Reading a minibinder interface through single swaps

The target is an HPt domain-containing protein from Aureispira, possibly just one domain of it.

Target sequence: MKLILDLTFIKSVCHDDQDFINEVLDTFLIEMPKDIAQMNQAVTDQDVVIIGRMAHKIKSTLQTLGLFELKELALQIEQLAKVVPPDLSILTLSKEFIKHMDGVYPNAKKLIC

Starting minibinder: SRRLFELLRKHGGMRYIIARAAERLIERLEAERAVASGAEAAELAEQIERLEAFHRELMDEVERDIAEELRRQ

Co-folded model of the target and the binder:
């Protein structure tokens, strides 16, 4: 699982404006753990609807920051959340996703300059 | 209008915060373009266009999520 951010897209968007890039990374470091905590609580509660909603929201930011393998995993979780009746493998997949995210934050922090 | 801001903050989260940062950068670049000329002004116009497209994409996502939430109610 690749846990290193690819800033190519966001740099292209802002023409390498470092203050903007730092603000996006700061926002990620502050807000993503809150979203992950909500997703983790939903996993504990076995609430597949909330798991899917959190995966949907998180997916967008992962795409923006070039975490494409994690974005694809979030997409798989979102799609699995729509299956009826619920497939409890979503709980295992979501736990794996949440654990991978612990490894992302140090890599994001290194990019702030 | 106040209700819209509350929904944007509640349902947008990170995406809305980043969109607001993009707005501030757009405003700064527009001020720079206003006093630039020639190739510099053209480059700034392209930079602004890219930021505006990014901002629109983020806000479209947030607005769709809000619309879906309101249908549930």
């Amino acid at each position: 699982m690749k846990l290193i951010l690819d800033l190519t897209f966001i740099k292209s968007v802002c023409h390498d404006d470092q203050d903007f890039i730092n603000e996006v990374l700061d926002t990620f470091l502050i807000e993503m753990p809150k979203d992950i905590a909500q997703m983790n609580q939903a996993v504990t509660d076995q609430d597949v609807v909330i798991i899917g909603r959190m995966a949907h929201k998180i997916k967008s930011t992962l795409q923006t920051l070039g975490l494409f393998e994690l974005k694809e995993l979030a997409l798989q979780i979102e799609q699995l959340a729509k299956v009826v009746p619920p497939d409890l493998s979503i709980l295992t997949l979501s736990k794996e996703f949440i654990k991978h995210m612990d490894g992302v934050y140090p890599n994001a922090k290194k990019l702030i300059c | 209008s106040r209700r819209l801001f509350e929904l944007l903050r509640k349902h947008g989260g990170m995406r809305y915060i980043i969109a607001r940062a993009a707005e501030r950068l757009i405003e700064r670049l527009e001020a720079e373009r206003a006093v630039a000329s020639g190739a510099e002004a053209a480059e700034l116009a392209e930079q602004i266009e890219r930021l505006e497209a990014f901002h629109r994409e983020l806000m479209d996502e947030v607005e769709r999520d809000i619309a879906e939430e309101l249908r549930r109610q």

All structures and binding effects here come from computation, with nothing measured.

Q: Is the L25I mutant predicted to bind better or worse than the incumbent, the best design so far, which for now is the starting one?

A: Far worse. L25, on the binder's second helix, rests against target C14, D17 and F20. Isoleucine keeps only F20, and binder L51 also loses touch with target C14. The two side chains are equally large and similarly hydrophobic, but isoleucine branches closer to the backbone, so shape is the likely problem.

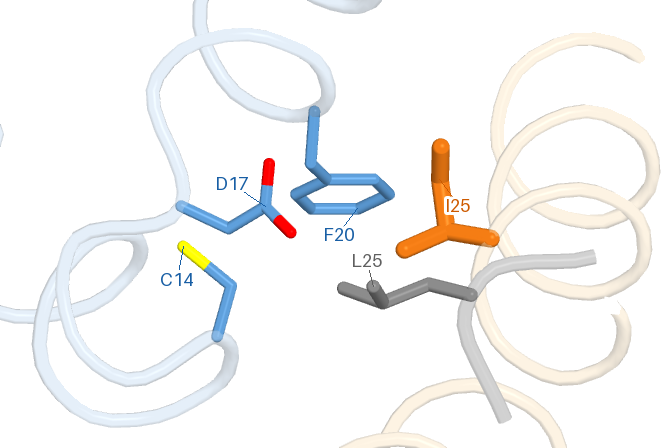
The L25I swap with target C14, D17 and F20, showing the old side chain in gray, the new one in orange and target residues in blue. Here and below, any dashes link polar atoms that lie close in one sampled model; the text goes by what most predictions agree on, which may be fewer bonds.

Q: What is the likely effect of A22I?

A: Likely a large loss in binding. Binder A22, also on the second helix, sits against the ring of target F20. With isoleucine there, no bound arrangement can be predicted with confidence, so the new contacts are unknown. One plausible reading is that the helix passes too close to F20 to leave room for a bigger side chain.

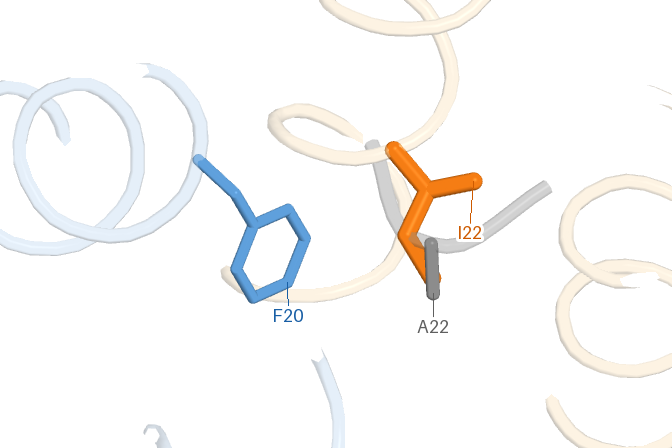
The A22I swap with target F20.

Q: Where does L25Y stand relative to the incumbent?

A: Far behind in predicted binding. Tyrosine still touches target D17 and F20 and adds a hydrogen bond to D17, but it gives up leucine's contact with C14. The salt bridge from binder R28 to target D17 disappears too. The new hydrogen bond apparently cannot make up for a large ring in a space suited to leucine.

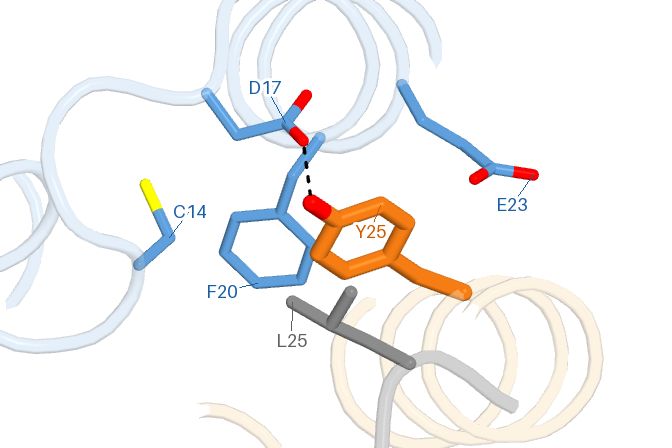
The L25Y swap with target C14, D17, F20 and E23.

Q: Should we expect R72W to bind better or worse than the incumbent?

A: Much worse, according to the prediction. R72, at the end of the binder's third helix, lies against target R53, putting positive charge beside positive charge. Tryptophan removes that pairing but finds no lasting contact, and binder M14 loses target M32. The bulky ring may disturb how the binder sits, though these contacts do not account for so large a drop.

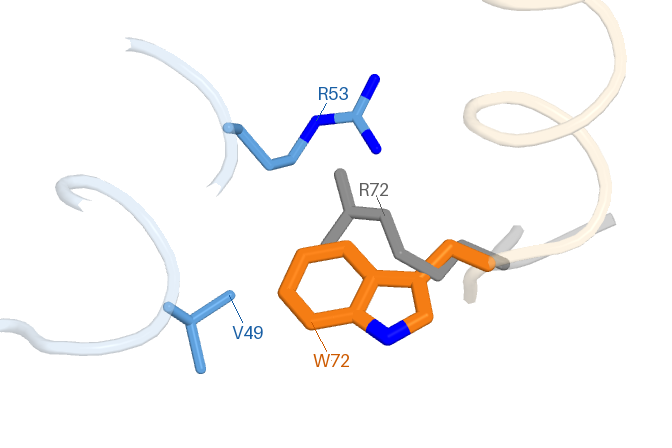
The R72W swap with target V49 and R53.

Q: What is H11E likely to do?

A: Likely a gain in binding. H11, on the binder's first helix, only grazes target K57, whereas glutamate forms a salt bridge with it. Trading a mostly neutral side chain for a negative one beside a lysine probably explains the gain, which comes even though binder M14 loses target T27. This mutant becomes the incumbent, and E11 is carried forward.

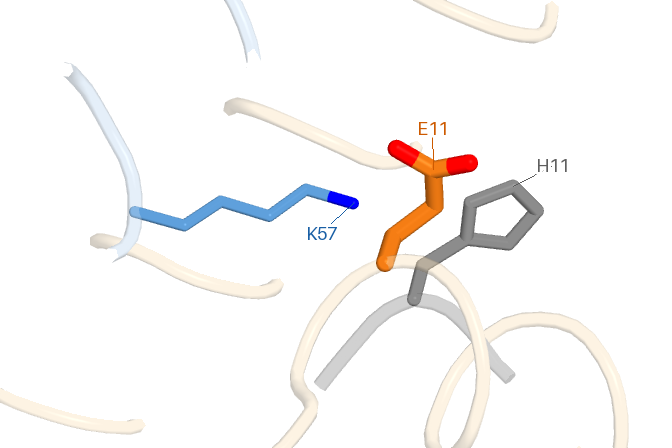
The H11E swap with target K57.

Q: How does adding A21K compare with the incumbent?

A: It comes out ahead in predicted binding. On the binder's second helix, A21 touches target F20 and E23, and lysine touches the same residues. Its long chain may cover more of that surface, and its charge may suit the acidic E23. Yet it forms no salt bridge, and the one between binder R24 and target E23 is lost, so the contacts leave the reason open. The incumbent now carries both H11E and A21K.

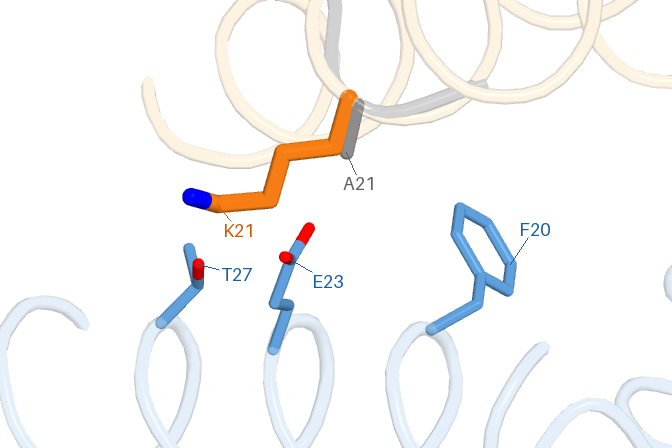
The A21K swap with target F20, E23 and T27.

Q: Does E6R raise or lower predicted binding?

A: Neither, it is about the same. Position 6 of the binder's first helix has no stable contact with the target under either charge. The salt bridge between binder R28 and target D17 drops out at no evident cost, which suggests that its loss alone does not explain the L25Y result. The incumbent keeps E6.

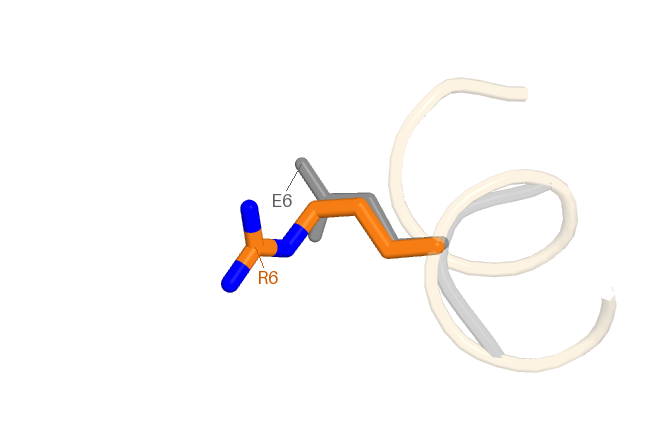
The E6R swap, with no target residue near enough to show.

Q: What effect should we expect from E69A?

A: Likely no real change in binding. Binder E69 lies late in the third helix, in the neighborhood of target R53, but neither it nor alanine holds a contact with the target. Nearby opposite charges evidently need not contribute much. Binder K21 loses its contact with target F20 without a clear penalty, and the incumbent stays.

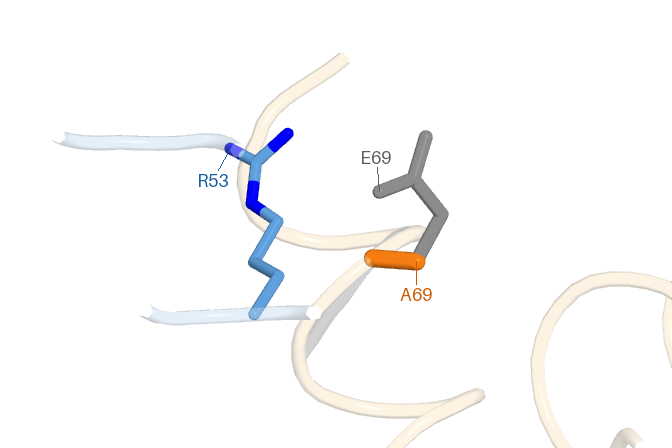
The E69A swap with target R53.

Q: Where does the A67E mutant place against the incumbent?

A: Level with it in predicted binding. Neither alanine nor glutamate at this spot on the binder's third helix engages the target, so the added negative charge has no partner across the interface. The swap is not kept.

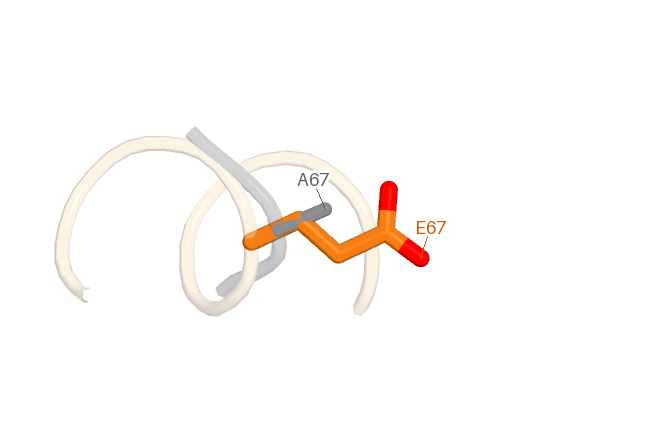
The A67E swap, with no target residue within drawing range.

Q: Is R72A expected to bind better or worse than the incumbent?

A: Neither, it is about the same. Alanine removes both the contact with target R53 and the pairing of like charges, and puts nothing in their place. Those effects may cancel, or both may be small. Since the binder can do without this arginine, the R72W loss probably comes from tryptophan itself, although that mutant is built on the starting design. R72 remains.

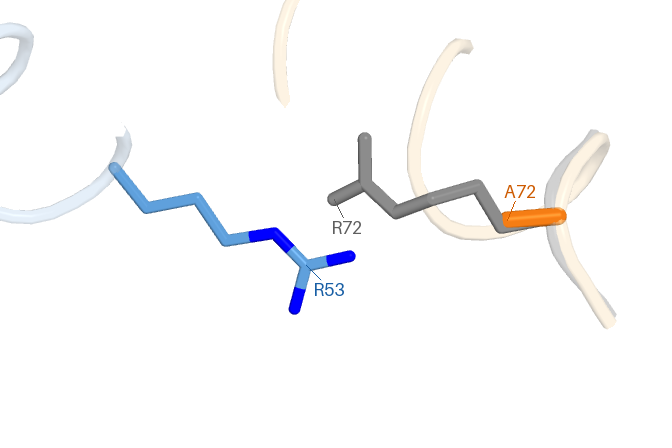
The R72A swap with target R53.

Q: What is the likely result of R20Q?

A: Likely no real change in binding. Binder R20 shares the second helix with many interface residues, yet it makes no lasting contact with the target, and neither does glutamine. Its positive charge appears dispensable for binding. The incumbent is unchanged.

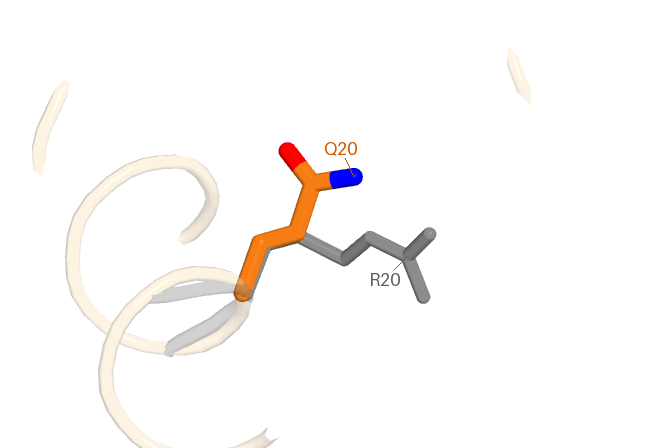
The R20Q swap, with no target residue close enough to appear.

Q: How does A39E fare against the incumbent?

A: The two are level in predicted binding. Position 39, near the start of the binder's third helix, is away from the target as either alanine or glutamate. The contact between binder K21 and target F20 again lapses, suggesting that it is marginal. The swap is set aside.

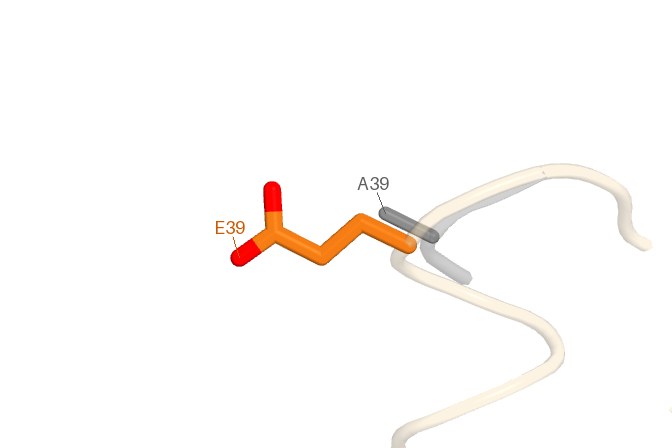
The A39E swap, with no target residue nearby to draw.

Q: Does the R2E mutant bind better or worse in the prediction?

A: Neither, it is about the same. This charge reversal falls at the start of the binder's first helix, where neither side chain settles against the target. Unlike E11, the new glutamate has no target lysine to pair with. The incumbent keeps R2.

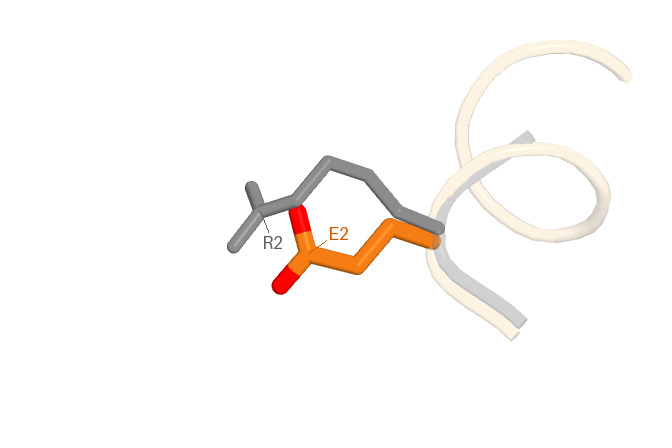
The R2E swap, with no target residue in range.

Q: What is K10R likely to do to binding?

A: Likely very little. K10, on the binder's first helix, makes a backbone hydrogen bond with target K57, and arginine preserves both that bond and the positive charge. A bond made through the backbone should depend little on which side chain is attached. Binder K21 once more slips off target F20, and the incumbent stands.

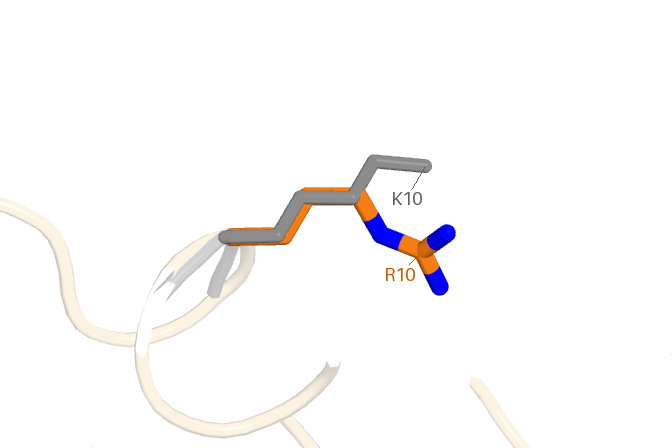
The K10R swap, with no target residue close enough to draw.

Q: Where does E61S stand relative to the incumbent?

A: Level with it in predicted binding. E61, on the binder's third helix, hydrogen bonds to target S60, while the shorter serine makes no stable contact. Binder R15 also loses touch with target K57. Neither interaction seems essential, perhaps because water can satisfy these polar groups about as well. E61 stays.

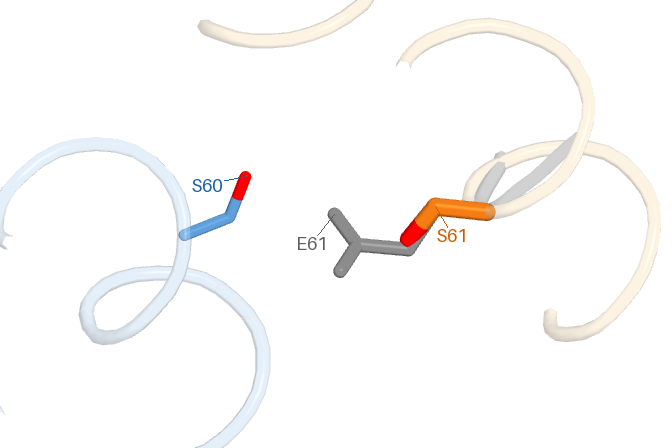
The E61S swap with target S60.

Q: Should we expect A22E to bind better or worse than the incumbent?

A: Worse, with predicted binding dropping. Glutamate still meets target F20, as alanine does, but binder L25 loses target D17 and binder F54 loses target I10. A longer, charged side chain is a poor partner for the ring and may nudge the binder out of position. Together with A22I, this suggests that the site needs a small side chain, whether or not the alternative is hydrophobic. A22 is retained.

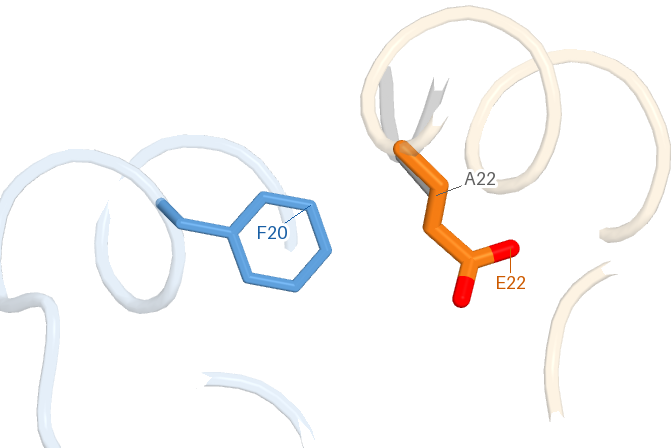
The A22E swap with target F20.

Q: What is the likely effect of K21H?

A: Likely no real change in binding. Histidine keeps lysine's contacts with target F20 and E23, and adds hydrogen bonds to target T27 and the backbone of E23. These bring no net gain, possibly because they only offset the loss of lysine's charge. A full positive charge thus seems optional at this binder position, and the benefit over alanine may lie in a larger polar side chain. The incumbent keeps K21.

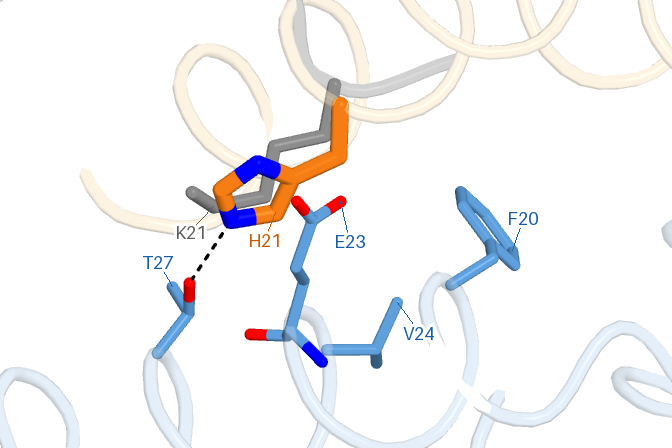
The K21H swap with target F20, E23, V24 and T27.

Q: How does the F54H mutant compare with the incumbent?

A: It falls behind in predicted binding. F54, on the binder's third helix, nestles among target F9, I10, V13 and T64. Histidine keeps F9 and V13 but loses I10 and T64. A smaller, more polar ring probably fills this largely hydrophobic patch less well, and a new hydrogen bond from binder Q47 to the backbone of target C14 does not make up the difference. F54 stays.

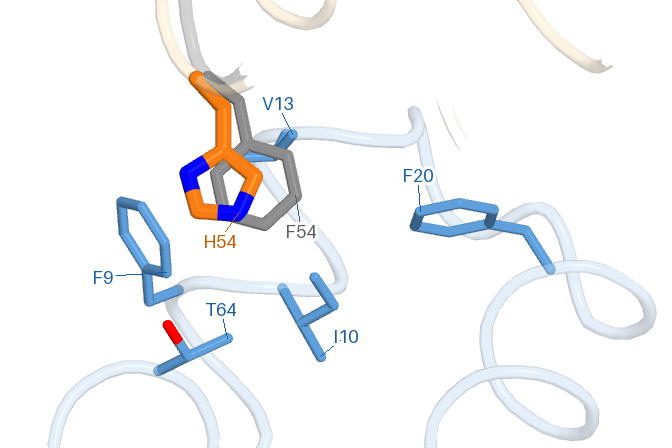
The F54H swap with target F9, I10, V13, F20 and T64.

The best design overall carries H11E and A21K. It is predicted to bind better than the starting design, and its interface is modelled with confidence.

Final minibinder: SRRLFELLRKEGGMRYIIARKAERLIERLEAERAVASGAEAAELAEQIERLEAFHRELMDEVERDIAEELRRQ

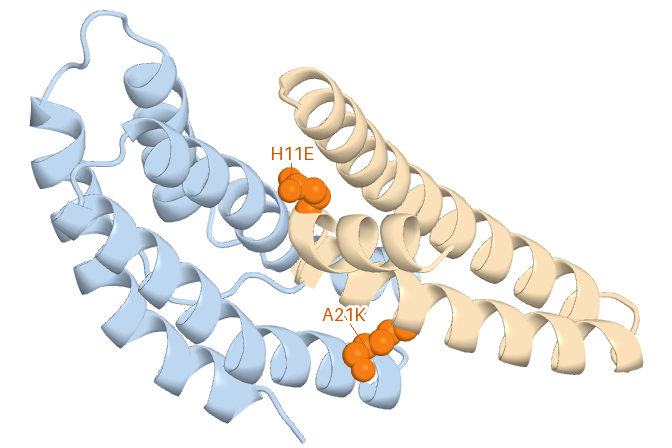
The final complex, with the target in pale blue, the binder in pale orange and the side chains that differ from the start as orange spheres.

For this target, the predictions favor a closely fitted hydrophobic center. That means a small alanine at binder position 22 against target F20, leucine at 25 beside target F20 and D17, and phenylalanine at 54 among target F9, I10, V13 and T64. Binder M14, I17, I18 and L51 extend the packing across the target's helices, but no mutant tests them.

Around that center, the predictions favor a negative side chain at binder position 11 to pair with target K57, and a larger polar one, lysine or histidine, at 21 against target F20 and E23. Binder E61 and R72 can be trimmed with little predicted effect, and charge changes at positions that do not touch the target offer no clear gain.

They argue against isoleucine or glutamate at binder position 22, isoleucine or tyrosine at 25, histidine at 54 and tryptophan at 72. Above all, they discourage trading a good hydrophobic fit for an extra hydrogen bond.